Residue Swaps in a Nanobody Against a Burkholderia Type III Secretion Protein

The target is a type III secretion protein from Burkholderia sp. WAC0059.

Target sequence: MWYTQCDEGIVKALTRILSRSLSKAGQSEVEDLLEALHVLRPDRVELDFFDVQLQIRRADWTSALHLLRQIQAKRGDLALCLAFQGWCLYRLRDPEWRLHVSSLLSSKADLAAVSVVGRFLKLPQLSANAESKEEKLNALRAGISEVLSQDTVFE

Starting nanobody: QVQLVESGGGLVQAGGSLRLSCAASGSTFSILFAGWYRQAPGKQRELVAAINDYGYTAYADSVKGRFTISRDNAKNTVYLQMNSLKPGDTAVYYCNLEVRIGGVEKNYWGQGTQVTVSS

This is the structural model for those sequences.
């Protein structure tokens, strides 16, 4: 498969374009770029998480969960998988989202996974004064733990 | 489409209390997220308290235990109860609402209300 030998610099540039396009570009353009990236790198798990984000963009939480279960079956319990499962369950009002987030916080999850939780809770932005990745991570973990310590208030 | 009216600011002595209100009116909508921000002279605007559509809250460390954010969905109003006020709380306070109108999410800001805490 000669196209899997494409220069890594080109693949990284296209992946960066995809990441910026998720919030702005039309759905078909993002899907086409993501499909091309899957051809160039068929085993790159980061691309599977872009597929999940497209379903989340459509508010199709159940399809996103289905994709996440497939990723989990192939790759194991990735921190990012727990974070996106938490997001989908949160939007579905399923209290199981708390179990996934708690598991993530008990692990050594990196800033990428913890940031997904911060994004869907919309509260841990109180880390605005953090100057380093480690300070951001610690602030987000603390804010998320604070949320988990609160009773669930519906509405 | 949505209008925010902030109220409840003013002059208060240190140790006193104020209750800020952010009343939203206009098109039929639901409040997804509300935040109270403040900006003191010569400083950057900072998030002070927030509440999401689940009812979870977050507070800046400088106000934890003294300030309480709440919402009244029937009145489309968000409140900030400020107790044990300190001169360092002096600022213009702004509310920010993220709302859903006809399936579309939009953000709105109030014009600000002055809070002055004298020593």
């Amino acid at each position: 498969m000669w196209y899997t030998q494409c220069d890594e610099g080109i693949v990284k540039a296209l992946t960066r374009i995809l990441s910026r396009s998720l919030s702005k570009a039309g759905q078909s353009e993002v899907e086409d770029l993501l499909e091309a990236l899957h051809v160039l790198r068929p085993d790159r798990v980061e691309l599977d998480f872009f597929d999940v984000q497209l379903q989340i963009r459509r508010a199709d939480w159940t399809s996103a969960l289905h994709l996440l279960r497939q990723i989990q079956a192939k790759r194991g319990d990735l921190a990012l998988c727990l974070a996106f499962q938490g997001w989908c369950l949160y939007r579905l009002r399923d209290p199981e989202w708390r179990l996934h987030v708690s598991s993530l916080l008990s692990s050594k999850a990196d800033l990428a996974a913890v940031s997904v939780v911060g994004r869907f809770l919309k509260l841990p932005q109180l880390s605005a004064n953090a100057e380093s990745k480690e300070e951001k991570l610690n602030a987000l973990r603390a804010g998320i733990s604070e949320v988990l310590s609160q009773d669930t208030v519906f509405e | 489409q949505v209008q925010l009216v902030e109220s409840g600011g003013g002059l208060v002595q240190a140790g006193g209390s104020l209750r800020l209100s952010c009343a939203a009116s206009g098109s039929t909508f639901s409040i997804l997220f509300a935040g109270w921000y403040r900006q003191a002279p010569g400083k950057q605007r900072e998030l002070v308290a927030a509440i999401n559509d689940y009812g979870y809250t977050a507070y800046a460390d400088s106000v934890k235990g003294r300030f309480t954010i709440s919402r009244d969905n029937a009145k489309n109003t968000v409140y900030l109860q400020m107790n044990s006020l300190k001169p360092g709380d002096t600022a213009v306070y702004y509310c920010n609402l993220e709302v859903r109108i006809g399936g579309v999410e939009k953000n709105y800001w109030g014009q600000g209300t002055q809070v002055t805490v004298s020593s």

Every structure and every outcome below was computed by comparing a prediction model's scores for the interface, not measured in a laboratory.

1. The first variant carried Y56→W, a swap in the nanobody's second binding loop, CDR2 (residues are counted straight along each chain). It ranked far worse than the starting design, which therefore stayed the template. In the template, Y56 lay against the target's W97, V147, Q150 and T152, and formed hydrogen bonds with R98 and T152. With tryptophan there, the model could not place the side chain with any confidence, so no replacement contacts can be described. Both residues are aromatic, but tryptophan is considerably larger, and a likely reason for the drop is that this crowded spot has no room for the extra bulk.

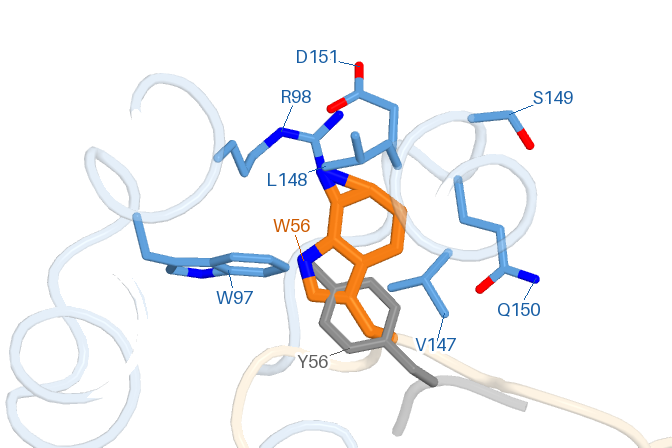
Close-up of Y56→W, with the old side chain in gray, the new one in orange and target residues including W97, R98, V147 and Q150 in blue. In every panel, a dashed line is a polar contact in that particular model; some don't hold up in repeat predictions, and the text doesn't count them.

2. Next came Y59→W, further along CDR2. The variant scored below the template, a plain loss rather than a drastic one, and the starting design was kept. Y59 had no lasting contact with the target, and its tryptophan replacement managed only a slight touch on the target's E146. Changes elsewhere were more telling. The binder's Y56 gained a contact with the target's Y90, but the binder's D53 lost its salt bridge with R91. Losing that pairing of opposite charges may have cost more than the new contacts returned.

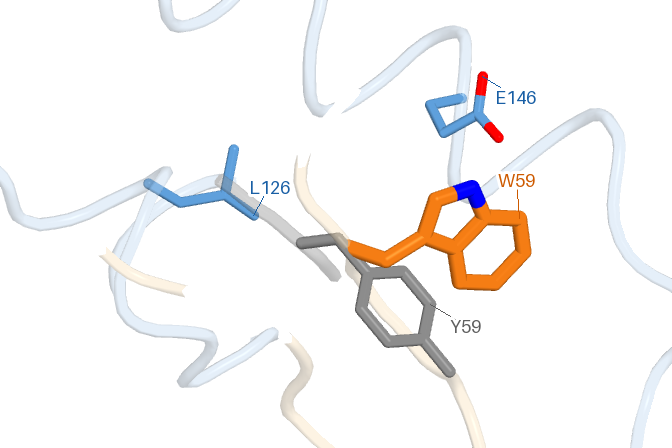
Close-up of Y59→W with the target's L126 and E146.

3. The third variant tested Y54→G, again in CDR2. It was predicted to be very harmful, and the template did not change. Y54 had rested against the target's Y90, R93 and T152, and its side chain had made a hydrogen bond to the backbone of Y90. Glycine has no side chain beyond a hydrogen, so it cannot supply any of those contacts. That loss probably explains much of the result, though the model gave no trustworthy position for the new residue.

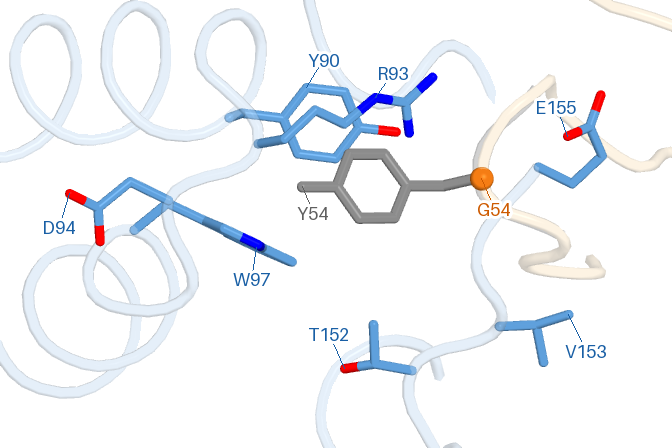
Close-up of Y54→G, laid onto the template's pose, with target residues including Y90, R93, W97 and T152.

4. Two CDR2 swaps were then made together, Y54→I/Y59→V. The pair was predicted to bind much more weakly than the template, which remained the starting design. Position 54 had been in contact with the target's Y90, R93 and T152, whereas Y59 had no steady partner to lose. Neither new side chain could be placed reliably. The greater loss of known contacts was at 54, but this variant alone cannot show which swap did the damage, or whether both did.

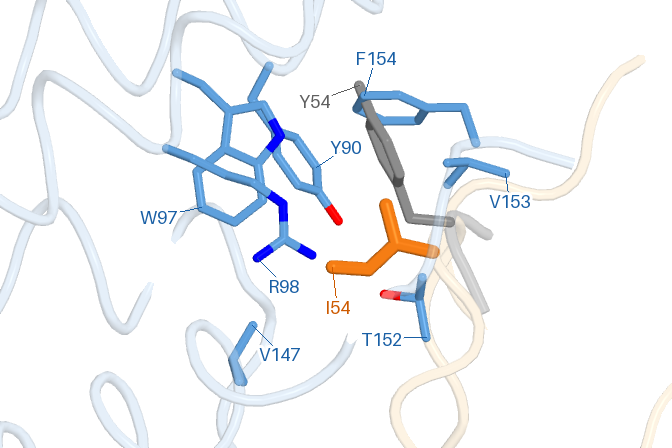
Close-up of Y54→I with target residues including Y90, W97, R98 and T152.

5. The fifth variant combined N52→Y/Y56→F, both in CDR2. It scored about level with the template, so the starting design was retained. The binder's N52 had made hydrogen bonds to the target's Y90 and to the backbone of L121; the new Y52 gave these up and leaned on K122 and L123 instead. F56 kept contact with V147 and Q150 and added E146, but lost W97, T152 and both hydrogen bonds. The whole pose shifted. D53 exchanged its salt bridge with R91 for contacts with Y90, including a hydrogen bond, and a backbone-to-backbone hydrogen bond with E155, while Y54 moved off Y90. The gains and losses seem roughly to cancel, and the effect of each swap remains unseparated.

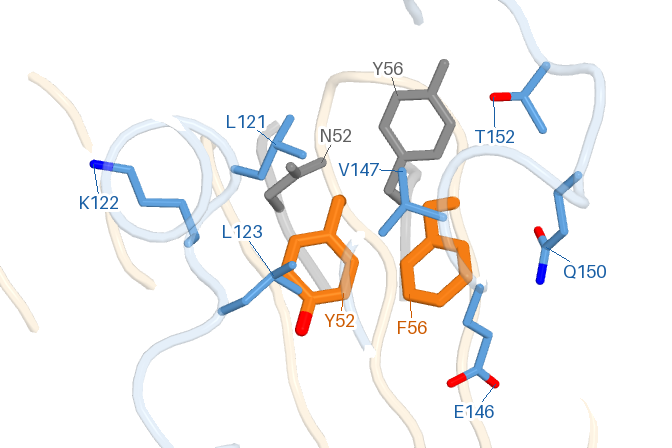
Close-up of N52→Y/Y56→F with target residues including K122, L123, V147 and Q150.

6. F33→Y/Y54→F came next, joining a swap in the first binding loop, CDR1, to one in CDR2. The variant ranked far worse, and the template stayed as it was. F33 had rested on the target's K122, and Y54 on Y90, R93 and T152. In effect, one position gained a hydroxyl group and the other lost one, along with its hydrogen bond to the backbone of Y90. The model settled on no dependable position for either residue. Since the swaps were made together, the contacts do not reveal which was responsible.

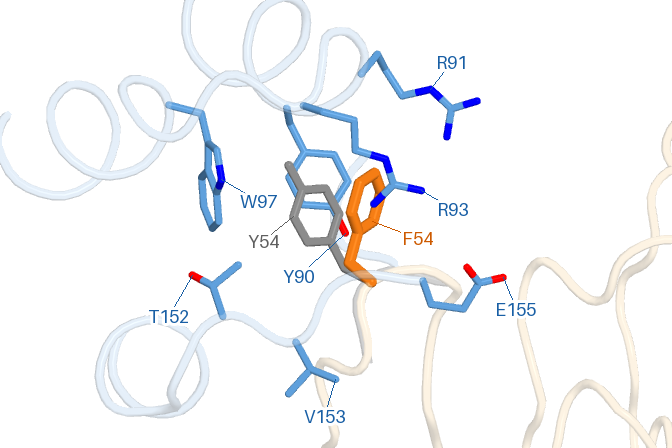
Close-up of Y54→F, laid onto the template's pose, with target residues including Y90, R91, R93 and T152.

7. The next pair was D53→E/Y59→E, both in CDR2. It was expected to hurt badly, and the starting design was carried on. D53 had formed a salt bridge with the target's R91; Y59 had no steady contact. Glutamate has the same negative charge as aspartate but is one carbon longer, so a lost charge at 53 cannot be the explanation. The added length there may matter, or the new charge at 59 may, but neither side chain was confidently placed and the two effects cannot be told apart.

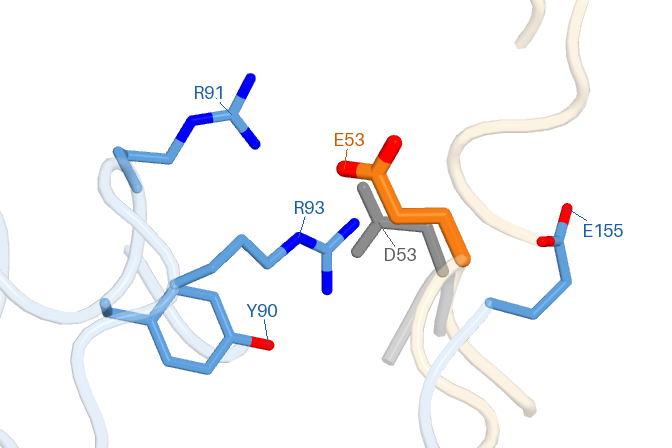
Close-up of D53→E, laid onto the template's pose, with the target's Y90, R91, R93 and E155.

8. This variant changed only the charged CDR2 position, with D53→R. It scored far below the template, which was left unchanged. The original aspartate had paired its negative charge with the positive charge of the target's R91. Arginine reverses the sign, so two positive groups would now face each other where opposites had met. Repulsion is the natural inference, and it fits the absence of any reliable placement for R53.

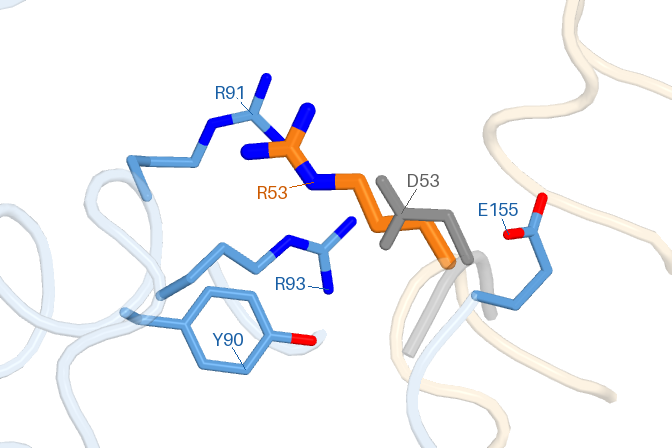
Close-up of D53→R, laid onto the template's pose, with the target's Y90, R91, R93 and E155.

9. Position 56 returned with Y56→P. This variant, too, was predicted to bind far more weakly, so the starting design remained the template. Y56 had touched W97, V147, Q150 and T152 on the target and made hydrogen bonds with R98 and T152. Proline is smaller and has no aromatic ring, leaving it poorly equipped to fill the same space. The model found no convincing position for it. Alongside the tryptophan result, this suggests that the site is sensitive to size in both directions.

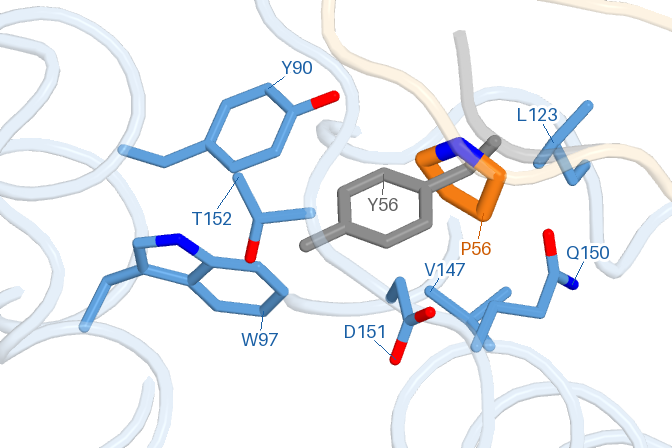
Close-up of Y56→P, laid onto the template's pose, with target residues including Y90, W97, V147 and Q150.

10. Y54→I was now tried without a partner. It ranked far worse than the template, which again stayed in place. This swap is therefore enough by itself to cause a large predicted loss, whatever Y59→V contributed in the earlier pair. Isoleucine is greasy, yet it did not stand in for the tyrosine that had met Y90, R93 and T152. Its side chain is shorter and branched, which may suit the site poorly, but without a trustworthy pose the contacts cannot confirm that.

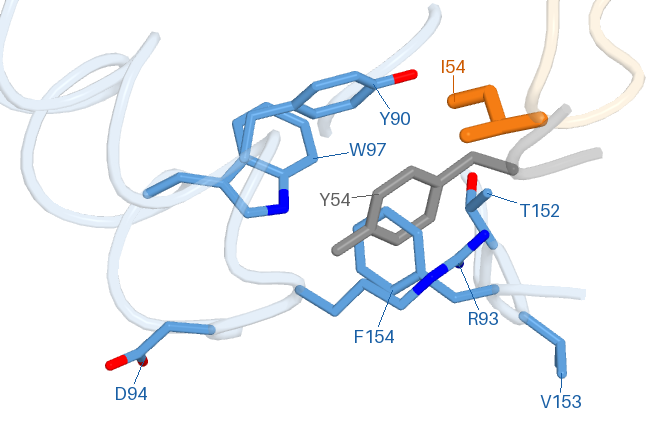
Close-up of Y54→I, without a second swap, with target residues including Y90, R93, W97 and T152.

11. The next variant held Y54→D/Y56→R, two neighboring changes in CDR2. It was predicted to be severely harmful, and the template was unchanged. Together the two tyrosines had covered the target's Y90, R93, W97, V147, Q150 and T152, with hydrogen bonds to R98, T152 and the backbone of Y90. The replacements are both charged, and neither could be placed with confidence. Swapping two aromatic rings for charged groups probably sacrificed much of that contact, though the pair does not show how the loss was shared.

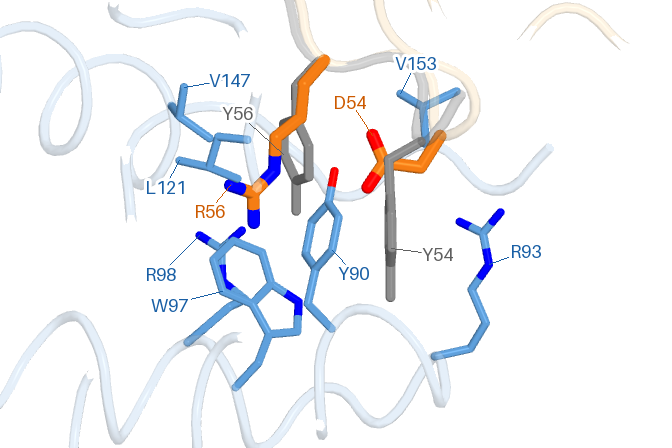
Close-up of Y54→D/Y56→R, laid onto the template's pose, with target residues including Y90, R93, W97 and R98.

12. Y54→D was then tested alone. It scored far below the template, so the starting design was still the one to build on. The aspartate swap thus accounts for a large loss without any help from Y56→R, whose own effect remains unknown. A negative charge might look attractive near the target's R91 and R93, but it did not rescue the variant. Aspartate is small and polar, and probably a poor substitute for the broad contact tyrosine made with Y90.

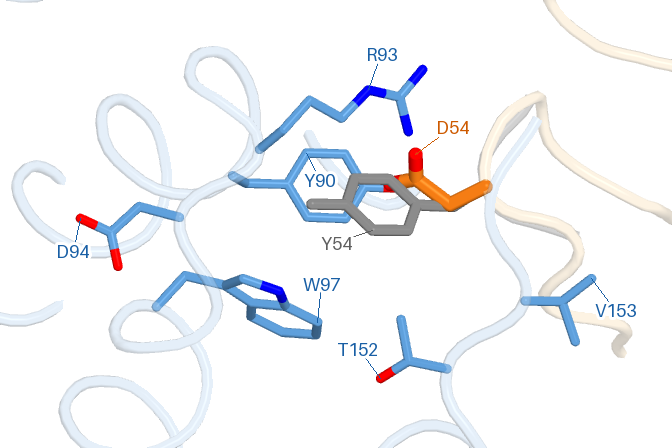
Close-up of Y54→D, without a second swap, laid onto the template's pose, with target residues including Y90, R93, W97 and T152.

13. Here the change was Y54→M. The variant ranked better than the starting design and became the new template, so M54 was carried forward. Methionine gave up the hydrogen bond to the backbone of Y90 and the contact with T152. It still rested on Y90 and R93, and added R91 and F154. The binder's Y56 also gained a contact with Y90. Methionine is long, unbranched and flexible, which may let it adapt to this mixed surface where isoleucine did not.

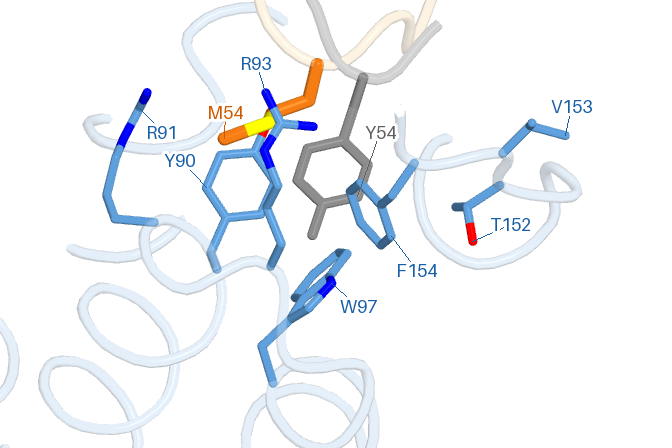
Close-up of Y54→M with target residues including Y90, R91, R93 and F154.

14. E98→D moved the search to the third binding loop, CDR3, with M54 in place. It was predicted to be harmless, scoring about the same as the template, and was not carried forward. E98 had formed a salt bridge with the target's K122, while D98 had no lasting contact. Aspartate has the same charge but is one carbon shorter, which could explain the lost pairing. The level score suggests that this particular salt bridge adds little to the prediction.

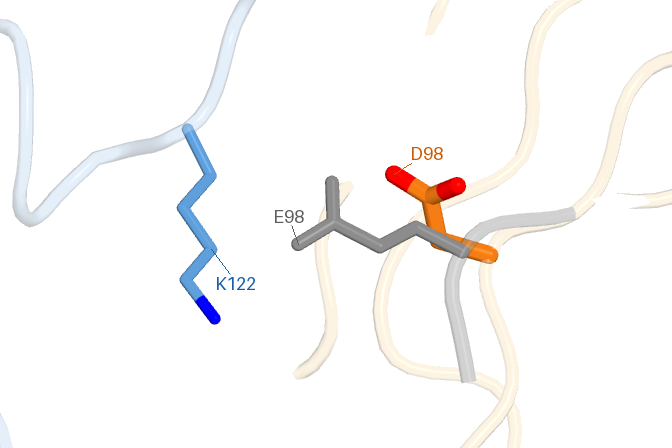
Close-up of E98→D with the target's K122.

15. The last variant paired F33→M/Y56→F, in CDR1 and CDR2, on the template containing M54. It was predicted to bind more tightly than that template, and both swaps were kept. F33 had touched the target's K122 and L123; M33 moved to P124, which the binder's A50 now met as well. F56 lost the hydrogen bond to R98 but rested against that residue instead, kept Y90, W97, V147, Q150 and T152, and added E155. Phenylalanine preserves the aromatic ring without the hydroxyl, which seems to suit a site dominated by side-chain packing. The gain belongs to the pair, since neither swap was tested alone here.

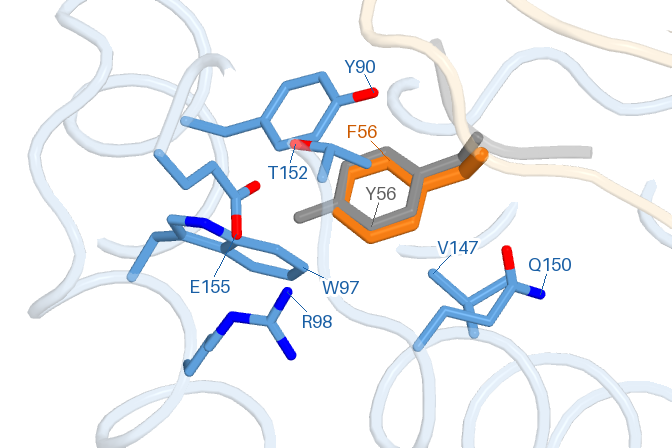
Close-up of Y56→F with target residues including Y90, W97, R98 and E155.

The overall best design is this last variant, which differs from the start by F33→M, Y54→M and Y56→F. It ranked far better than the starting design, though its predicted interface is only moderately confident.

Final nanobody: QVQLVESGGGLVQAGGSLRLSCAASGSTFSILMAGWYRQAPGKQRELVAAINDMGFTAYADSVKGRFTISRDNAKNTVYLQMNSLKPGDTAVYYCNLEVRIGGVEKNYWGQGTQVTVSS

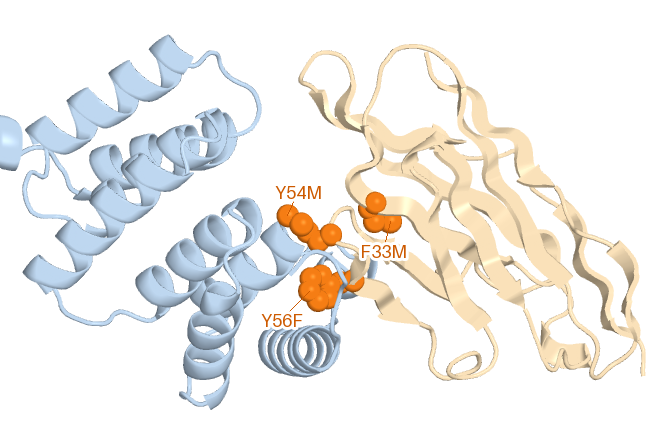
The whole final complex, with the target in pale blue, the nanobody in pale orange and the side chains that differ from the start as orange spheres.

For this target, the predictions favor a binder whose CDR2 does most of the work. Position 56 needs a flat aromatic side chain of moderate size to rest among the target's Y90, W97, R98, V147, Q150 and T152. Tyrosine served well and phenylalanine was tolerated or better, always alongside another swap. Tryptophan and proline are best avoided, and arginine failed only in company with a harmful change at 54.

Position 54 favors methionine, a long and flexible greasy side chain against Y90 and its arginine neighbors. Tyrosine was acceptable, but glycine, isoleucine and aspartate each brought a large predicted loss. Phenylalanine also did badly, though only beside F33→Y. Greasiness alone is therefore not a sufficient guide.

At 53, the predictions favor keeping aspartate opposite the target's R91. A positive charge is expected to hurt, and glutamate remains doubtful because it was tested only with Y59→E. N52 is worth keeping for its hydrogen bonds to Y90 and the backbone of L121, although tyrosine there was roughly neutral when paired with F56. Position 59 offered no gain: tryptophan hurt, and the other swaps were never isolated.

In CDR1, methionine at 33 looks promising against P124, with its share of the credit unsettled. In CDR3, an acid at 98 can pair with K122, but shortening it cost nothing noticeable, so that contact appears to be a minor one.